# Design review of a minibinder against a TrkA family potassium uptake protein

The binder covered two helical stretches and their neighbouring loops on a TrkA family potassium uptake protein from Oscillospiraceae, a surface of hydrophobic patches bordered by charged side chains. Every structure, gain, loss and tie described here was computed rather than measured.

Target sequence: MNILIVGCGKVGSYLARVLENLGHDISIVDKSASALDASDNVRLAGFGGLCVCGEPIDVDVLRSAGIESCDAVVAVTPNDNTNIMVAEVATKIFGVRNVTARIYDPARQEVFSDRMDIQTICPTTLTVDSLLNSMLKEEE

Starting binder: NLDKIKDVFDKFFNRLVELKAKGGDRDDIFKALDALDKQLYKAYKGGDEALDEFEKAFEEFNKKQ

Predicted structure:
């Protein structure tokens, strides 16, 4: 698959490596040049995909990253609203059908979780659920 | 124009979250999201006039709250 990752933090850079090792073609966008530089971000060591530095909701940046031919977009910047904006642009401007946005705030996820054209992942609720399962040993 | 688009998005998304938290009607929130989707396409394709329409749509939404 051709996959565009927006946000080259810990999750974005690790996801890029995992997907590349699975044989996918990966592009990654971040507004910070140091986040995209393997000497500054060791998680990108050995990454061979396309890196594009620029504003994530800038359509020229997204085009340079190959959004017009990608199969999936994953938005994992630190800012929830930026991730939602990227997801809206990917679906509504570029027609990408497989779009996922990370949203840290559970209340914000509730607003956008019923969207049929994007998927949302909330690490906060997932972590709470995992901790509860570990501590309380829920019945199967 | 990109900065204006980001500012309108931020305000719109933050307002929707506030309305949901205050028990806002789910159907009204979906209608606002649908209106946003239509205005987003126009704002990216239509230049300054479409962006002004986008800002006006947000102001009307904000008045109804």
């Amino acid at each position: 698959m051709n996959i565009l990752i927006v946000g080259c933090g810990k999750v974005g850079s690790y996801l890029a490596r995992v997907l590349e090792n699975l044989g996918h073609d990966i592009s990654i966008v971040d507004k910070s040049a140091s986040a995209l530089d393997a000497s500054d971000n060791v998680r990108l060591a050995g990454f061979g995909g396309l890196c594009v530095c620029g504003e994530p909701i800038d359509v020229d940046v997204l085009r340079s990253a190959g959004i017009e031919s990608c199969d999936a977009v994953v938005a994992v910047t630190p800012n929830d609203n930026t991730n939602i904006m990227v997801a809206e642009v990917a679906t509504k401007i570029f027609g990408v059908r497989n779009v996922t946005a990370r949203i840290y705030d559970p209340a914000r996820q509730e607003v956008f979780s019923d969207r049929m054209d994007i998927q949302t992942i909330c690490p906060t609720t997932l972590t709470v659920d995992s901790l509860l399962n570990s501590m309380l040993k829920e019945e199967e | 124009n990109l900065d204006k688009i980001k500012d309108v998005f931020d305000k719109f998304f933050n307002r929707l979250v506030e309305l949901k938290a205050k028990g806002g009607d789910r159907d009204d929130i979906f209608k606002a999201l649908d209106a946003l989707d239509k205005q987003l396409y126009k704002a990216y394709k239509g230049g300054d006039e479409a962006l002004d329409e986008f800002e006006k749509a947000f102001e009307e939404f904000n008045k109804k709250q």

The binder's first helix ran from target E55 and I57, past N81, to V111. Its second returned past target R115, E88 and K92 to V59. Each trial mutated the incumbent, the best design so far, and "position" always refers to the binder.

1. V to R at position 17, D to N at 37 and L to K at 40 came together. The valine had touched target A107, R108 and V111, the aspartate had paired with K92 and R115, and the leucine had rested against E88. The variant was predicted to underperform the incumbent badly. No reliable pose emerged, though placing charges at hydrophobic packing sites was a plausible cause.

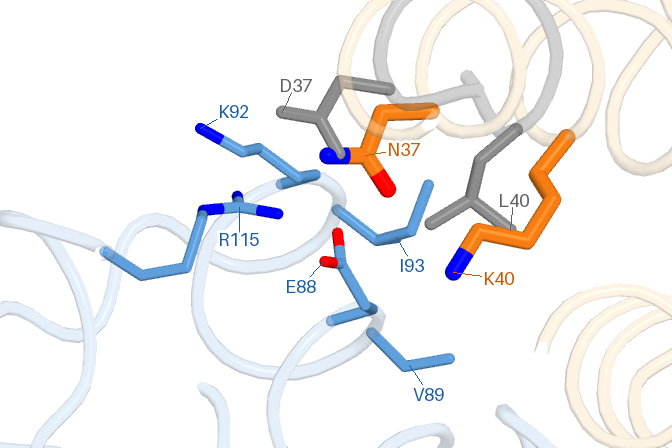
D to N at 37 and L to K at 40, overlaid on the earlier pose near target E88, K92 and R115, with old side chains gray, new ones orange and target residues blue. Throughout, dashed lines are the polar contacts of just the one model drawn; some don't hold up in repeat predictions, and the text doesn't count them.

2. K to W at position 6 replaced a salt bridge partner of target E55, and L to Y at 33 replaced a neighbour of target F112. Predicted engagement was comparable to the incumbent's. The tryptophan lost the bridge, while the tyrosine hydrogen-bonded to target E88, so loss and gain may have cancelled.

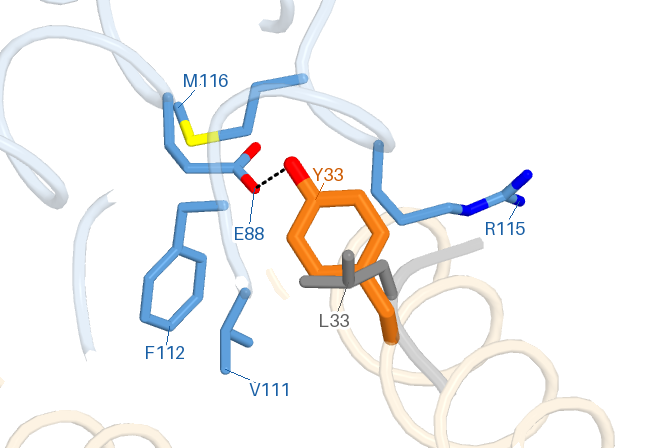
L to Y at 33, with target E88, F112, R115 and M116.

3. This trial combined L to F at position 2, D to P at 10 and Y to H at 44. The originals had respectively touched the target's I57 loop, hydrogen-bonded to N81, and bonded to the I57 backbone while covering V59, V89 and I93. The computed verdict was strongly unfavorable. The binder could not be placed reliably; proline may have disrupted its first helix, and histidine offered less hydrophobic surface.

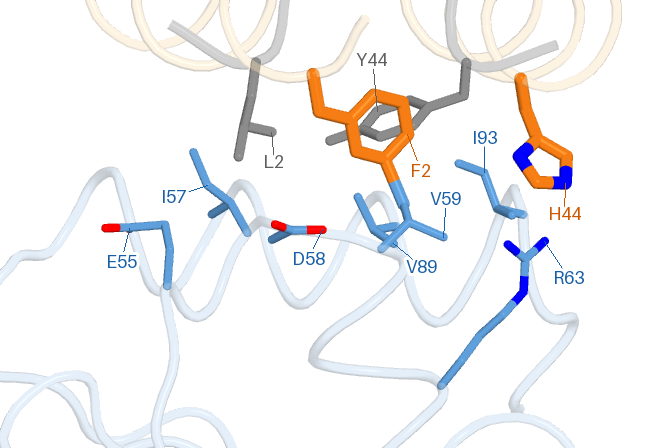
Y to H at 44 and L to F at 2, with target I57, D58 and V59.

4. D to K at position 37 reversed a charge lying among target E88, K92 and R115, while Y to L at 41 replaced a ring grazing K92 and I93. The variant was predicted to perform like the incumbent. The lysine paired with target E88 but sat near the like-charged K92, apparently trading one repulsion for another.

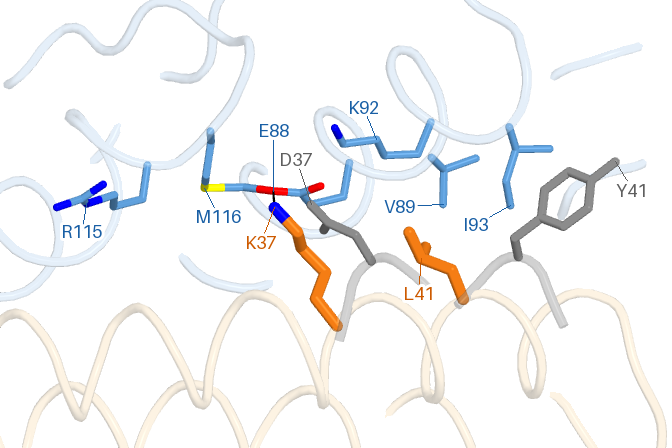
D to K at 37 and Y to L at 41, with target E88, K92 and R115.

5. F to K at position 13 replaced a ring against target I84 and F112, and D to Q at 37 neutralized the partner of target K92 and R115. Predicted engagement fell sharply, with no dependable pose. Burying lysine in a hydrophobic patch was a likely cost, although neither mutation was tested alone.

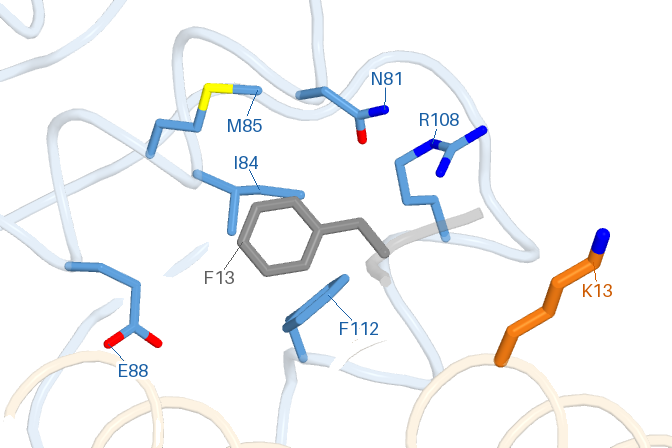
F to K at 13, overlaid on the earlier pose near target I84 and F112.

6. K to N at position 6, L to I at 40 and Y to V at 44 changed residues contacting target E55, E88 and the V59 patch, respectively. The computed verdict was heavily unfavorable. No convincing pose remained. Valine lacked tyrosine's reach and hydroxyl, and the added beta-branched residues may have weakened the second helix.

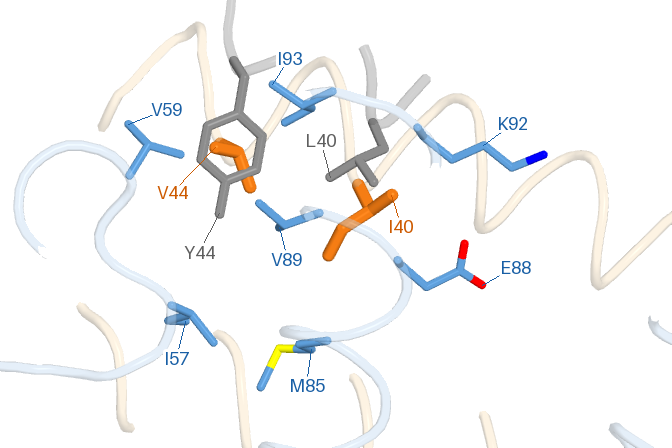
Y to V at 44 and L to I at 40, with target V59, E88 and V89.

7. K to Y at position 6 replaced the partner of target E55, alongside F to V at 30, which had no steady contact. The variant was predicted to underperform the incumbent. The tyrosine hydrogen-bonded to target E55 and touched I57 and M85, while the valine grazed D114. Losing the salt bridge was an incomplete explanation, since trial 2 had tolerated that.

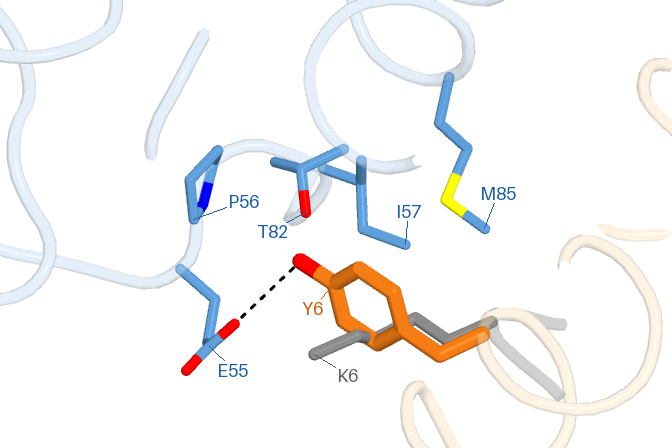
K to Y at 6, with target E55, I57 and M85.

8. L to D at position 2, F to I at 9 and Y to V at 41 altered residues beside the target's I57 loop, M85 and K92, respectively. Modelled engagement was comparable to the incumbent's. The isoleucine still met target M85. The aspartate lost its packing and approached the like-charged target D58, and binder Y44 lost its backbone bond but found target R63, suggesting some latitude at this end.

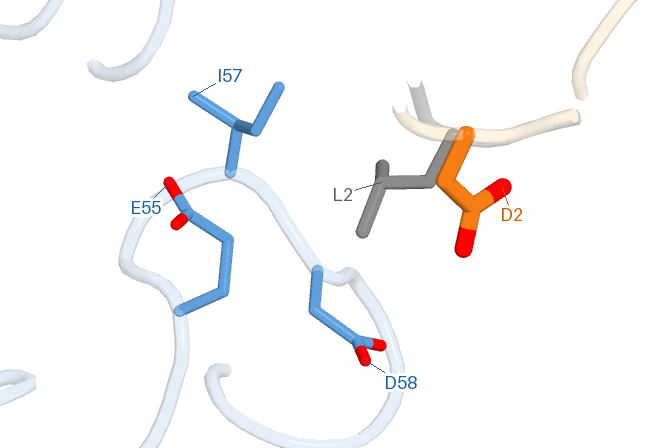
L to D at 2, with target E55, I57 and D58.

9. L to K at position 2 and D to R at 10 replaced a contact with the target's I57 loop and a hydrogen bond to N81. The predicted verdict was very unfavorable, and no trustworthy pose emerged. Position 2 had already accepted a charge, so the bulky arginine was the likelier, though unproven, cause.

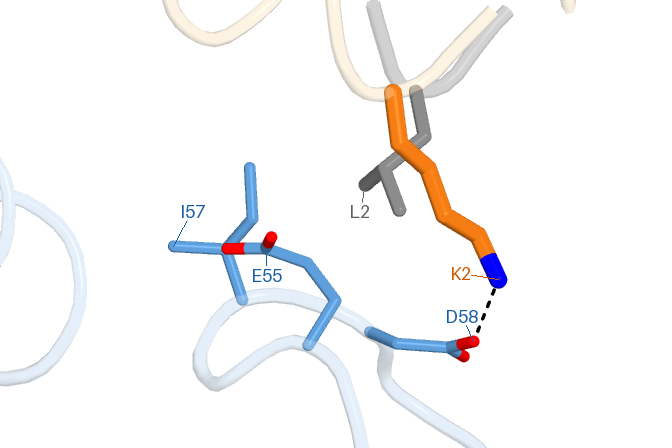
L to K at 2, with target E55, I57 and D58.

10. K to R at position 6 came alone; the lysine had paired with target E55 and leaned on I57. The variant was predicted to outperform the incumbent and replaced it. Arginine kept those contacts and added a hydrogen bond to target T82, probably because its broad guanidinium group could serve several partners.

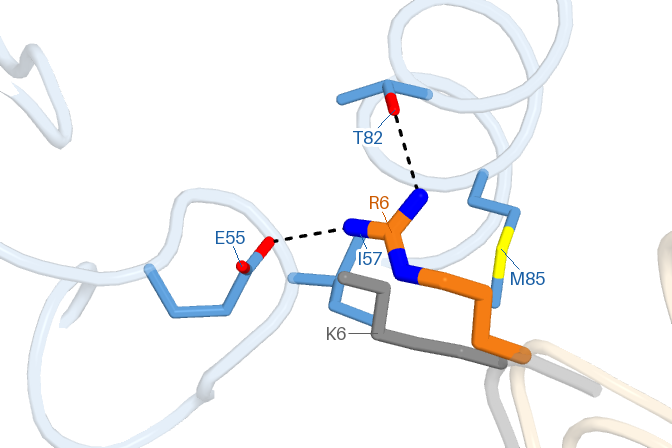
K to R at 6, with target E55, I57 and T82.

11. K to F at position 20 changed a neighbour of target V111, and F to N at 30 changed a residue without steady contact. Predicted engagement was about the same, so neither was kept. The new ring lay against target E110 and V111 and the asparagine hydrogen-bonded to D114, without evident net benefit.

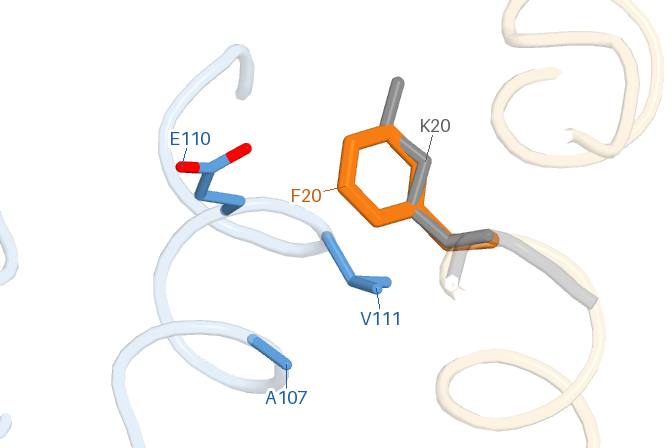
K to F at 20, with target A107, E110 and V111.

12. D to N at position 10, F to L at 13 and K to Q at 22 came together. The aspartate had bonded to target N81, the phenylalanine had touched I84, R108, V111 and F112, and the lysine had no lasting contact. The computed verdict was favorable, and all three were carried forward. The asparagine kept the bond and, like the leucine, packed against target N81; the leucine also retained I84 and F112. A closer fit was plausible, but credit could not be divided.

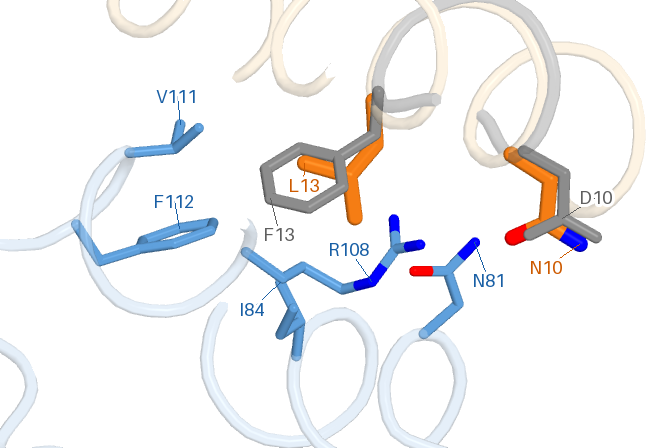
F to L at 13 and D to N at 10, with target N81, I84 and F112.

13. K to L at position 20 replaced a residue against target E110 and V111, and L to F at 40 one against E88. The variant was predicted to underperform the incumbent. The ring additionally reached target M85 and V89, while binder R26 switched its salt bridge from target D114 to E110. Extra bulk may have shifted the second helix.

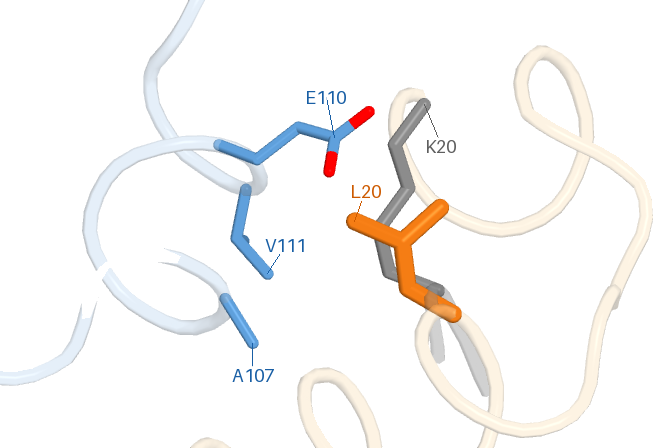
K to L at 20, with target A107, E110 and V111.

14. D to E at position 37 lengthened the partner of target K92 and R115, and Y to V at 41 shrank a residue against K92 and I93. Predicted engagement improved, and both mutations were kept. Glutamate preserved the salt bridges and added packing against target E88 despite their like charges, while valine still touched K92. Longer reach and glutamate's greater helix propensity may have helped.

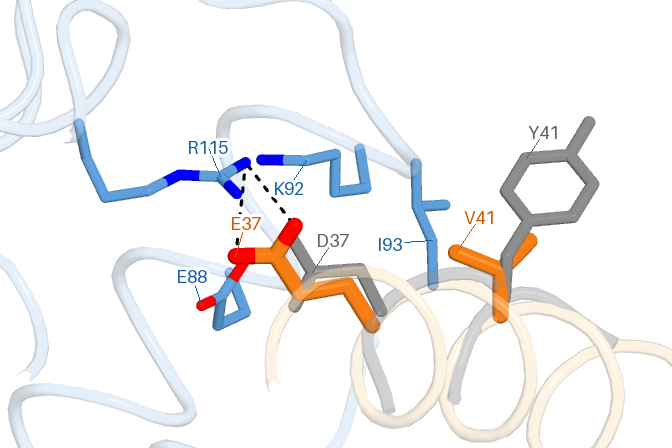
D to E at 37 and Y to V at 41, with target E88, K92 and R115.

15. L to F at position 2, L to Y at 40 and Y to W at 44 enlarged residues against the target's I57 loop, E88 and V59 patch. The computed verdict was strongly unfavorable. The contacts did not explain it: the old ones survived, tyrosine bonded to the target's M85 backbone, and tryptophan reached F94.

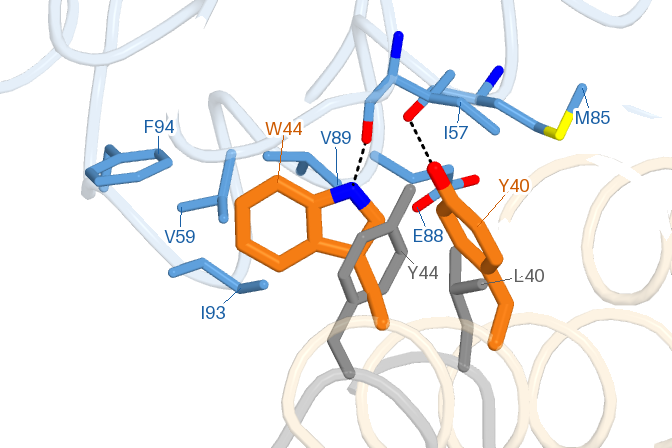
Y to W at 44 and L to Y at 40, with target M85, V89 and F94.

16. L to A at position 16 shortened a side chain that only brushed target V111. The variant was predicted to fall far below the incumbent. Alanine still brushed that residue and the interface changed little, so the leucine may have been supporting the binder's own fold.

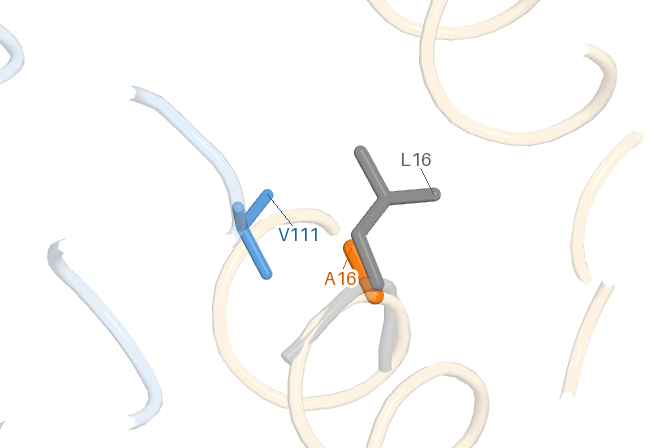
L to A at 16, with target V111.

17. F to N at position 30 replaced a ring that by then rested on target R115, alongside N to D at 62, on the third helix with no steady target contact. Predicted engagement improved, and both were kept. Binder N30 hydrogen-bonded to target D114, while binder R26 gained a salt bridge to target E110 and bonds to the E110 and V111 backbone. This polar network may have helped, but the same asparagine had featured in trial 11's tie, so position 62 or the differing background could have mattered.

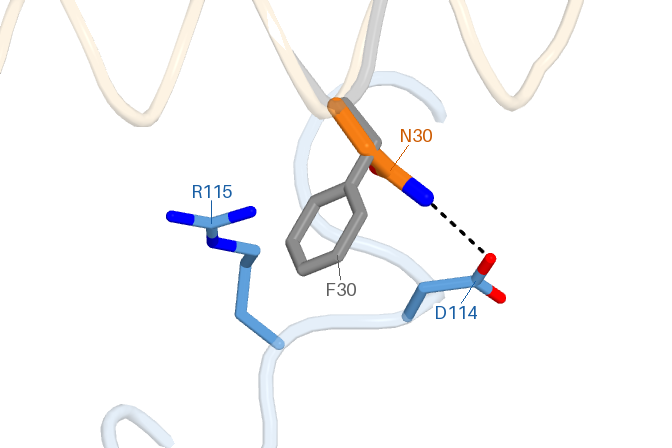
F to N at 30, with target D114 and R115.

Trial 17 gave the best design, predicted to bind far better than the start and modelled with a confident interface. It carried the new binder residues R6, N10, L13, Q22, N30, E37, V41 and D62.

Final binder: NLDKIRDVFNKFLNRLVELKAQGGDRDDINKALDALEKQLVKAYKGGDEALDEFEKAFEEFDKKQ

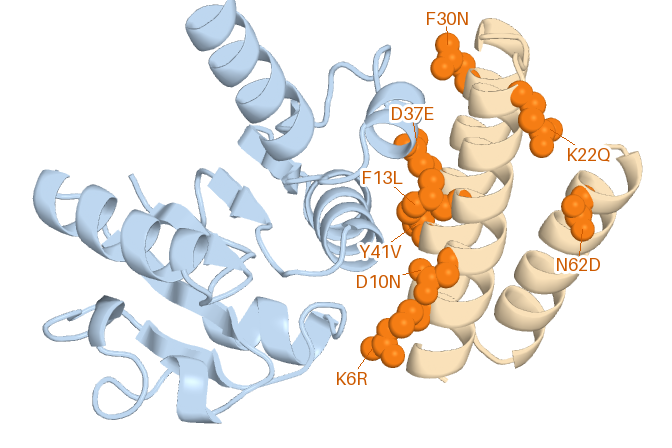
The final complex, with the target pale blue, the binder pale orange and side chains differing from the start as orange spheres.

Along the first helix, the predictions favored arginine at position 6 for target E55 and small hydrogen-bonding residues at 10 and 14 for target N81. Hydrophobic side chains at 9, 13 and 17 covered target M85, I84, F112 and V111, with leucine at 16 beside them. Only positions 6 and 16 were tested in isolation.

Along the second helix, they favored arginine at 26 and asparagine at 30 near target D114, glutamate at 37 between target K92 and R115, leucine at 40, and tyrosine at 44 over target V59, V89 and I93. Position 41 tolerated smaller hydrophobic residues.

The predictions argued against alanine at 16 and, less directly, against positive charge at 13 or 17 and proline or arginine at 10. Every variant that altered position 40 or 44 was predicted to bind worse, even when it added contacts, although each carried other mutations too.